# A helical minibinder against the plasmid maintenance system killer protein

The target, plasmid maintenance system killer protein: MRIVFADDDLALIETDEAGTTRLPVGVIKSARRKLTLLRAAIDDRSLRNWKSLHYEKLRGDRESQRSIRLNDQYRMVFELDEETEPQTVTILKIEDYH

The starting minibinder, 71 residues long: SRRYRRDVRTLRASYMLLSVNQNILAELIAEGDPLAADVANDVERQKLEIERQKGRVRESYRNAEAGGDDQ

A model of the two together, with the target as the first chain:
Amino acid sequence: MRIVFADDDLALIETDEAGTTRLPVGVIKSARRKLTLLRAAIDDRSLRNWKSLHYEKLRGDRESQRSIRLNDQYRMVFELDEETEPQTVTILKIEDYH
Amino acid sequence: SRRYRRDVRTLRASYMLLSVNQNILAELIAEGDPLAADVANDVERQKLEIERQKGRVRESYRNAEAGGDDQ
């Protein structure tokens, strides 16, 4: 799938400027792995099949948003546009569960 | 046939995704990350799915040859 970043600061995760995100190093490493995985995936079903991702649809006023787990504290939140070819993932933020 | 081509495309995409996750697994193992076990289970499950997809590709191929040239 194609990756788009909603915030230019998020795009720094995959650069040598990733430290400016102020995210823990372990979170940055996990995020990079998940971005590589999202690029290789073809659709929503591909993500659901990988149980270790903990792929889920968010609730309430965030129902358009999806998440995958980065670690026990952080998740990557994105939207999926299934009408483009390849499908487009827009990365919205990396957030603490709490 | 369109079914055969779709099944081949699905199989190829599954191999690409498996390769990415095998590399992730190798890194997690090298780091001693406890998530390695969960990723390893997912990798094994995907290998079984790939074997099923190979069967579908073979069946799609036979059906295209036997039925001729439908859509």

The site on the target combined a hydrophobic patch (Leu37, Ala40, Ala41, Ile42 and Trp50) with basic and polar residues: Lys29 and Arg33 on one stretch of helix, and Asn49, Lys51 and Ser52 on another. All structures and binding effects described here were computed, and none was checked by experiment.

In the starting design, the binder's first helix laid Ala13, Leu17, Val20 and Asn21 across the patch, while its Ile24, Glu27 and Glu31 met target Arg33. From the second helix, Asp42, Val43 and Gln46 rested against target Trp50, and Arg45 against target Lys51. Asp42 also hydrogen-bonded to target Lys51 and Ser52.

## The surroundings of target Trp50

The N41D mutant was predicted to leave binding about the same, so the start remained the running best. Neither asparagine nor aspartate at this second-helix position kept a steady contact with the target, and the added charge apparently had no partner.

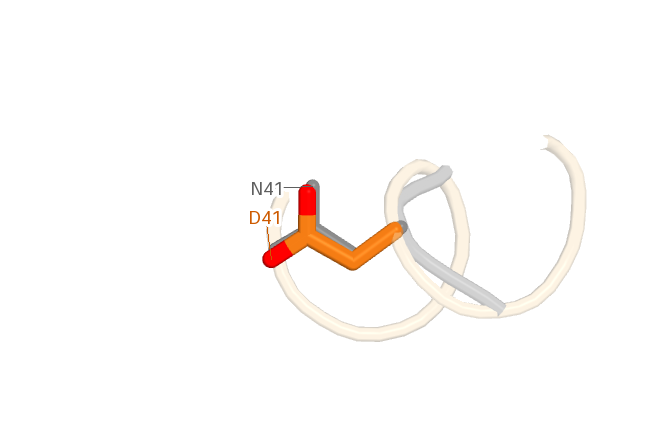
N41D, with the old side chain in gray and the new one in orange; target residues, blue in the close-ups, are too distant to appear here. These views use one predicted model apiece and draw its polar contacts as dashes; the text counts only contacts that most of the models share.

L17Y was predicted to weaken binding and was dropped. Binder Leu17 had nestled against target Leu37, Ala40 and Trp50, whereas the tyrosine mutant could not be placed on the target with confidence. A larger ring with a polar tip may have suited that hydrophobic spot poorly.

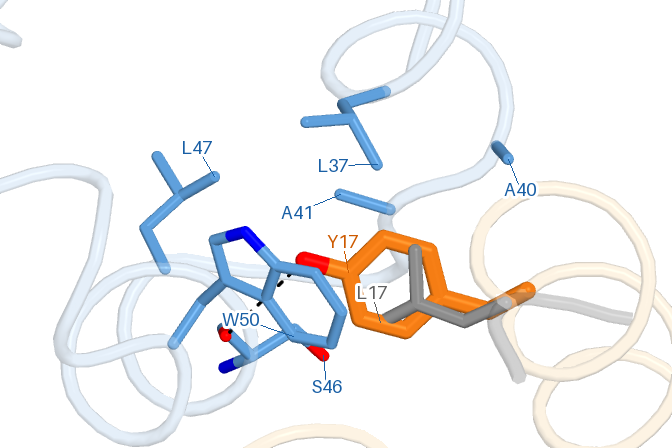
L17Y among target Leu37, Ala40, Ala41, Ser46, Leu47 and Trp50.

The double mutant N21M/V39F was predicted to boost binding and became the running best. Binder Met21 kept the asparagine's contact with target Trp50 but offered a nonpolar surface. Binder Val39 had only grazed target Ser52, while Phe39 reached target Leu37. Binder Ile24 also gained Leu37, and binder Gln46 lost Trp50. Better coverage of the patch is a plausible reason, though neither replacement was tested alone.

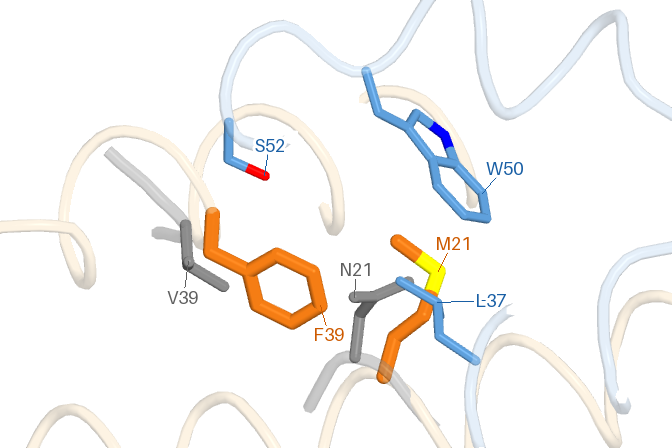
N21M/V39F with target Leu37, Trp50 and Ser52.

## The polar borders and the patch between them

For E31I/D42L, binding was predicted to diminish sharply. Binder Glu31 had formed salt bridges with target Lys29 and Arg33. Binder Asp42 had hydrogen-bonded to the backbone of target Lys51 and Ser52 and to the serine's side chain. Hydrocarbon side chains can do neither job, and no reliable binding pose emerged. This pair alone could not show which loss mattered more.

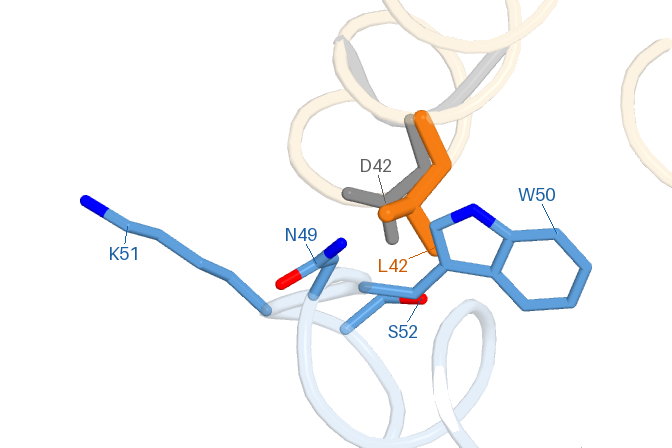
D42L, with the mutant laid onto the earlier design's pose, beside target Asn49, Trp50, Lys51 and Ser52.

E31D made little difference to predicted binding and was not kept. The shorter acid still paired with target Lys29 and Arg33, and the binder's Asp33 gained a salt bridge to that arginine. Side-chain length seemed unimportant here as long as the negative charge remained.

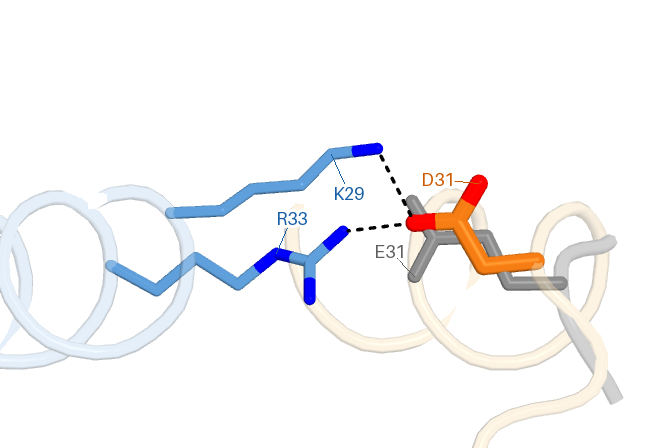
E31D facing target Lys29 and Arg33.

L28W/D38A was predicted to weaken binding. Binder Leu28 had only brushed target Arg33, and the tryptophan lay against both Arg33 and target Lys34. Binder position 38 touched target Ser52 as either aspartate or alanine. Elsewhere, binder Ile24 gained target Thr36, and binder Arg45 a hydrogen bond to the backbone of target Asn49. These added contacts did not explain the decline, although removing an acid from a binder facing a basic site may have contributed.

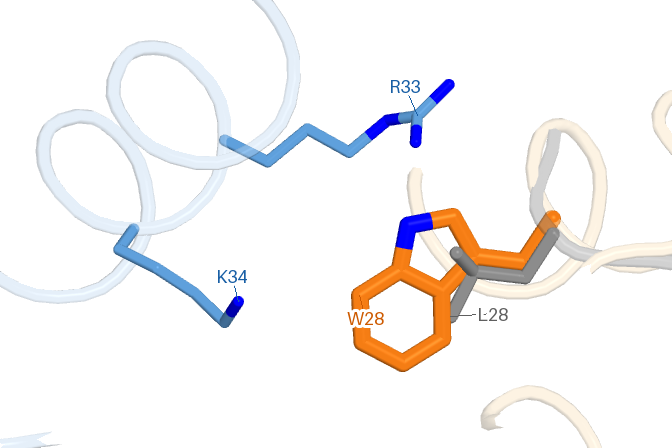
L28W beside target Arg33 and Lys34.

With M21F, binding was predicted to diminish, so methionine stayed. Binder Met21 had contacted target Trp50, and the phenylalanine added target Leu37 and Leu53. Binder Leu17 and Val20 also picked up Leu37, but binder Phe39 lost it and Val20 lost target Ala40. The rigid ring may have disturbed its neighbors' packing where the flexible methionine had accommodated it.

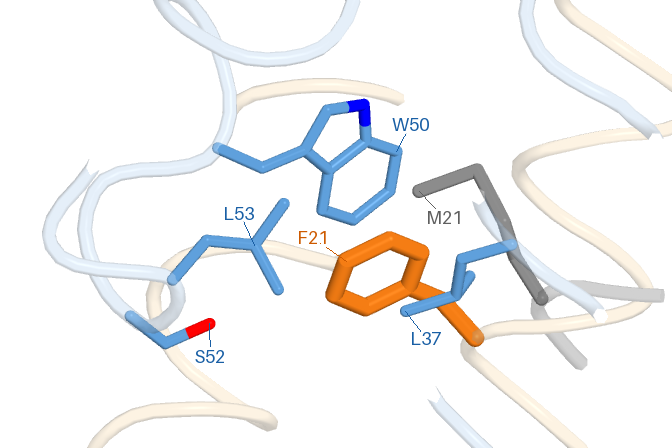
M21F with target Leu37, Trp50, Ser52 and Leu53.

M16H was predicted to strengthen binding and joined N21M/V39F in the running best. Binder Met16 had made no lasting contact, whereas histidine settled against target Ala40. Alanine's small side chain leaves room for a ring to lie close, which probably extended the first helix's footprint.

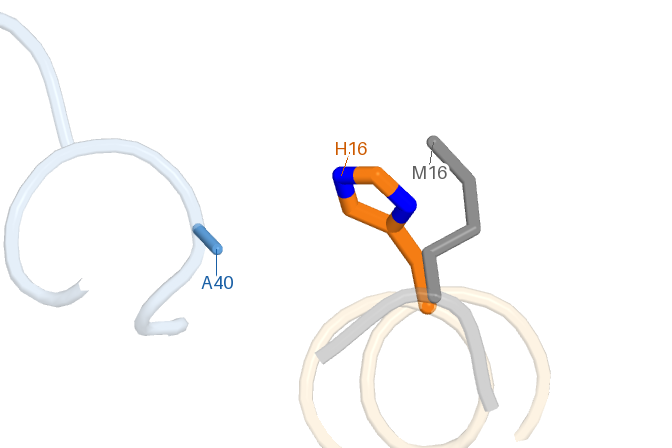
M16H next to target Ala40.

L17Y/D42N was predicted to weaken binding greatly. Binder Tyr17 kept target Ala40 and Ala41, added Leu37 and Ser46, and hydrogen-bonded to the Ser46 backbone, but gave up the leucine's contact with Trp50. Binder Asn42 still touched Trp50 yet lost the hydrogen bonds to target Lys51 and Ser52, while binder Phe39 shifted from Leu37 to Trp50. Since L17Y alone had cost less in an earlier background, exchanging the carboxylate for a neutral amide probably added to the damage.

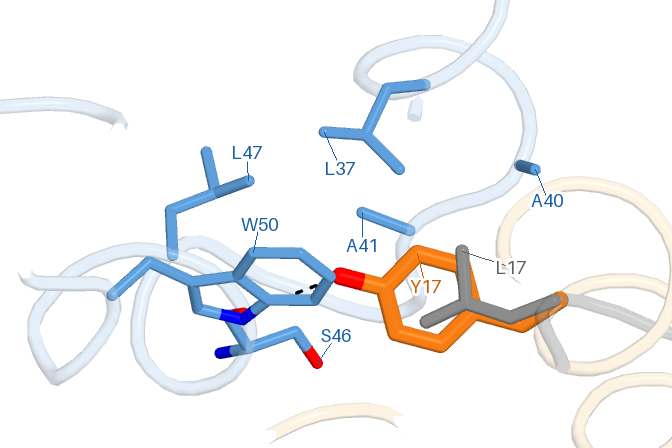
L17Y with target Leu37, Ala40, Ala41, Ser46, Leu47 and Trp50.

H16Y/D42M was predicted to diminish binding by a wide margin. Binder Tyr16 lay on target Ala40 as the histidine had. Binder Met42 contacted target Trp50 and Leu53 but made none of the aspartate's hydrogen bonds. That made position 42 the likelier cause, although the replacements were not separated.

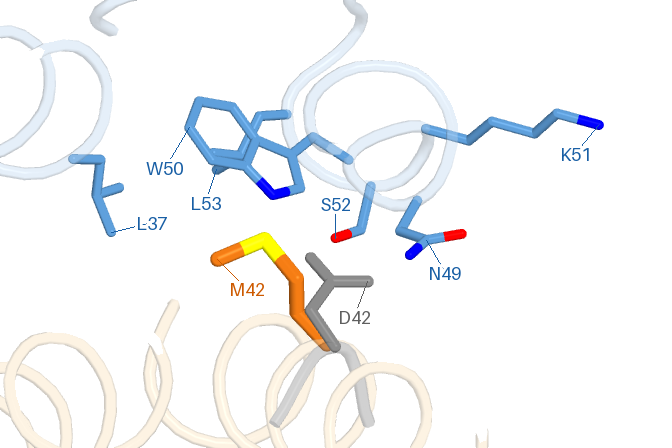
D42M among target Leu37, Asn49, Trp50, Lys51, Ser52 and Leu53.

## Target Lys51 and the binder's outer surface

N41D, now made on the N21M/V39F/M16H background, was predicted to boost binding and was carried forward. Binder Asn41 had no stable partner, but Asp41 lay against target Lys51 and formed a salt bridge with it. Binder Asp38 and Asp42 also closed in on that lysine, and binder Thr10 took over from Ala13 against target Ile42. The same replacement had been neutral in the starting design, so the intervening changes may have positioned the helix to use it.

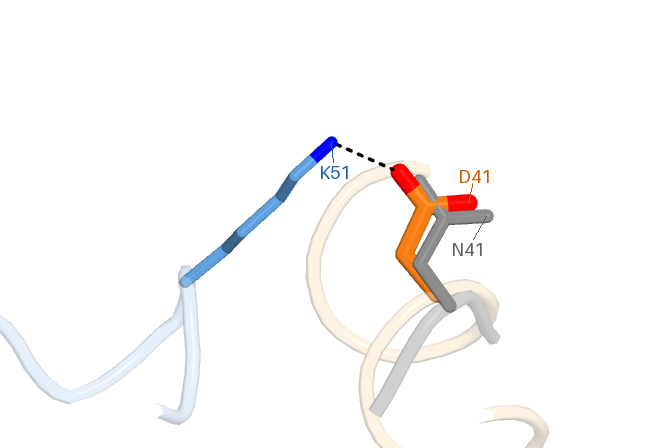
N41D beside target Lys51.

D41V left predicted binding essentially unchanged, and Asp41 stayed in the running best. Valine lost the salt bridge and scarcely reached target Lys51, but binder Asp38 formed a bridge to it instead. The neighboring acid apparently compensated.

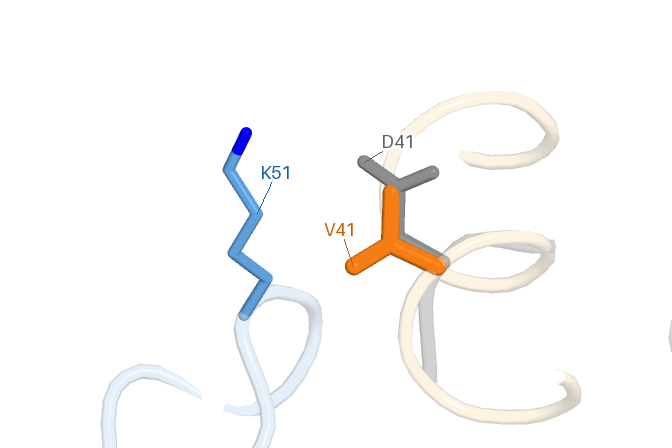
D41V beside target Lys51.

No real change in binding was predicted for N23D, which was not kept. This first-helix position had no persistent target contact before or after, suggesting that extra negative charge did little without a partner nearby.

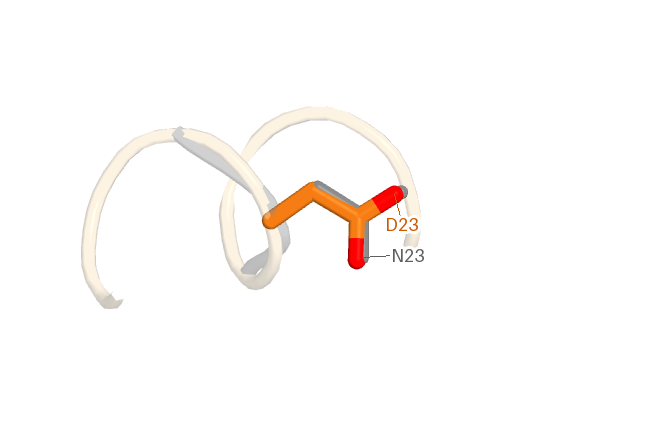
N23D, with no target residue near enough to be drawn.

Q22E/E59R was predicted to bind about as well as the running best, which stayed in place. Binder positions 22 and 59, on the first and second helices respectively, engaged the target in neither form. That probably explains why their charges could change without consequence.

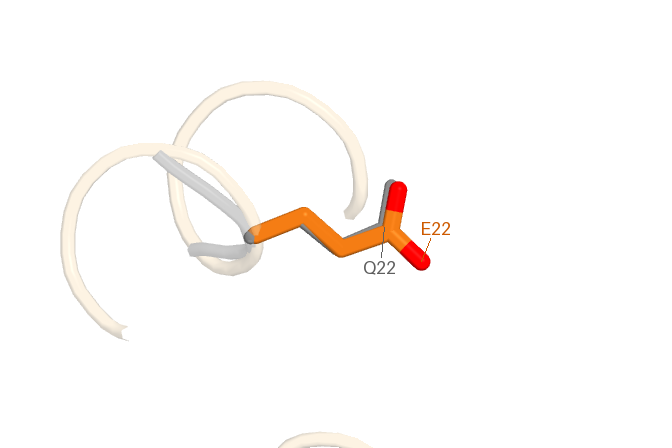
Q22E, with no target residue within drawing range.

## Target Lys29 and Arg33, and the stretch from Asn49 to Ser52

E31K was predicted to weaken binding. Where binder Glu31 had formed salt bridges with target Lys29 and Arg33, lysine put a positive charge close to both. Binder Arg45 also lost its packing against target Asn49 and sat near the like-charged target Lys51. Given that aspartate had been tolerated at position 31, the likely cause was attraction turning into repulsion.

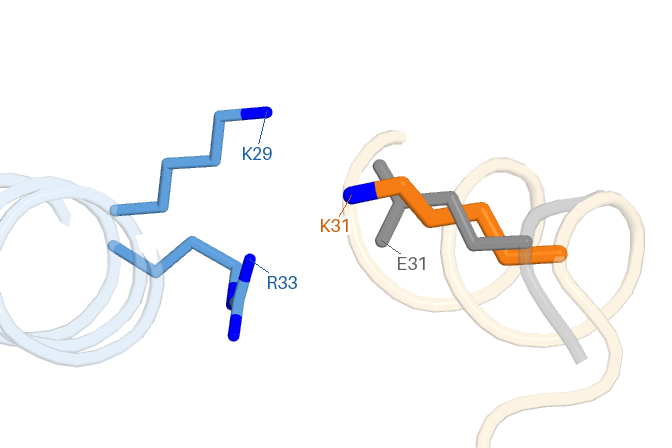
E31K facing target Lys29 and Arg33.

R45L had no appreciable effect on predicted binding and was not adopted. Binder Arg45 had rested on target Asn49 and hydrogen-bonded to its backbone, while leucine only skimmed target Asn49 and Trp50. The arginine's contacts therefore seemed dispensable, perhaps because ordering a long, well-hydrated side chain offsets much of what it gains.

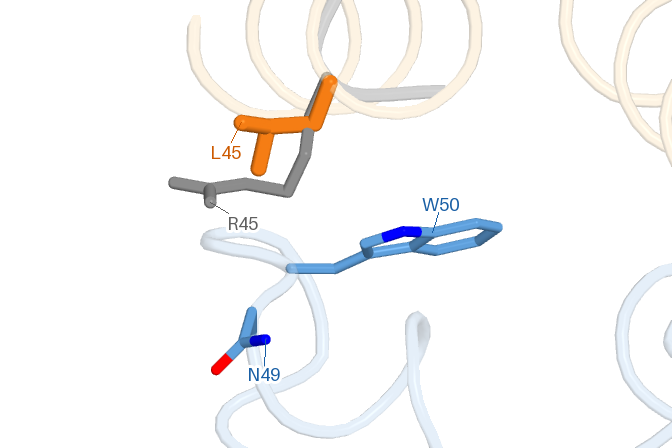
R45L near target Asn49 and Trp50.

T10R/D42W was predicted to diminish binding. Binder position 10 traded packing against target Ile42 for a salt bridge with target Asp43. Binder Trp42 spread over target Leu37, Ser46, Asn49 and Trp50 and hydrogen-bonded to the Ser46 backbone, but the bonds to target Lys51 and Ser52 disappeared. Binder Asp38 and Asp41 also lost their packing against Lys51. The new contacts may have softened the loss, which was smaller than in the earlier mutants lacking Asp42.

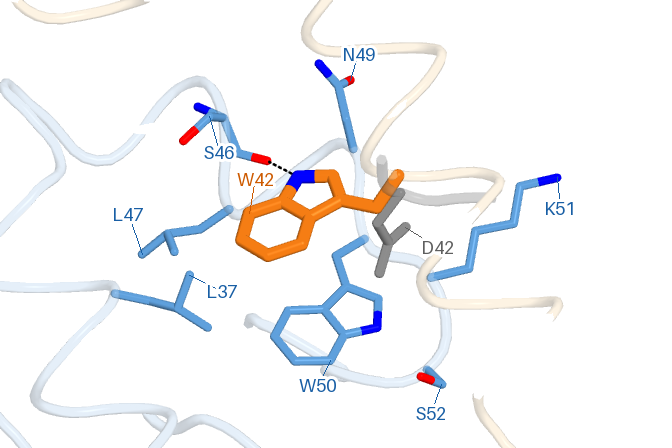
D42W among target Leu37, Ser46, Leu47, Asn49, Trp50, Lys51 and Ser52.

For D33G/R45Q, binding was predicted to weaken. Binder Asp33, in the loop between the helices, had lightly touched target Arg33, and binder Arg45 had held target Asn49. Neither new residue kept a steady contact, and binder Asp41 lost its packing against target Lys51. Because R45L had been tolerated, a more flexible, less acidic loop is a reasonable suspect, but an effect of the glutamine could not be excluded.

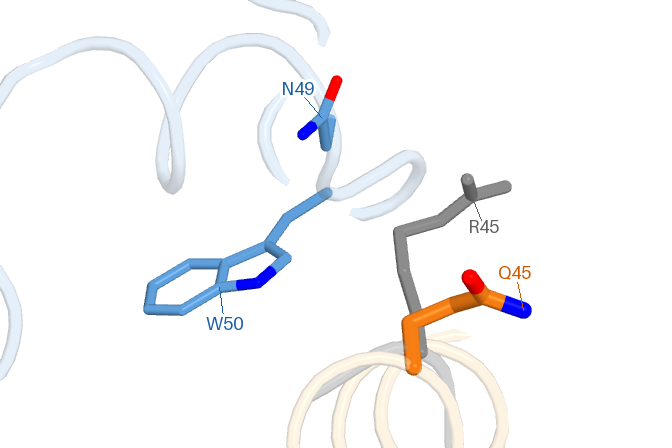
R45Q near target Asn49 and Trp50.

D42L alone was predicted to diminish binding severely. Binder Asp42 had lain against target Trp50 and Lys51 while hydrogen-bonding to Lys51 and Ser52, and with leucine the binder found no dependable position on the target. Leucine is branched much like aspartate, so this single replacement pointed to the carboxylate as the feature that mattered.

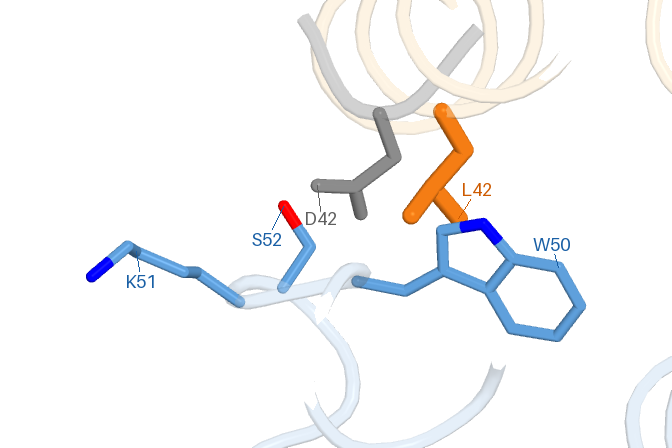
D42L with target Trp50, Lys51 and Ser52.

## The whole interface

The best design overall carried M16H/N21M/V39F/N41D. It was predicted to bind far better than the start, with a confidently modeled interface.

Its sequence: SRRYRRDVRTLRASYHLLSVMQNILAELIAEGDPLAADFADDVERQKLEIERQKGRVRESYRNAEAGGDDQ

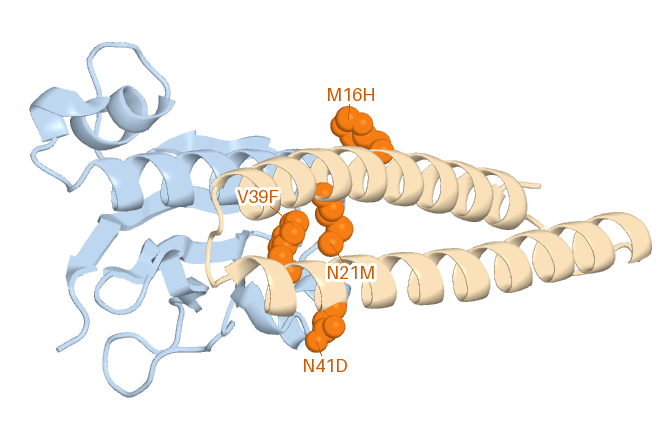
The final complex, with the target in pale blue, the binder in pale orange and the side chains that differ from the start as orange spheres.

The predictions most consistently favored aspartate at binder position 42, hydrogen-bonded to target Lys51 and Ser52. Every mutant that replaced it fared worse, even the one with asparagine, although only leucine was tested alone. They also favored acids opposite the target's basic residues: glutamate or aspartate at binder position 31 for Lys29 and Arg33, and an acid able to reach Lys51, whether from binder position 41 or 38.

Over the hydrophobic patch, the predictions favored binder Leu17, Met21 together with Phe39, and histidine at position 16 against target Ala40. Binder Val20, Ile24 and Glu27 also sat in the interface but were never varied, while positions 22, 23 and 59 tolerated the changes tried and position 45 accepted leucine. The choices to avoid, by these predictions, were losing the carboxylate at 42, putting a positive charge at 31, and introducing a bulky aromatic at 17 or 21, even where it touched more of the target.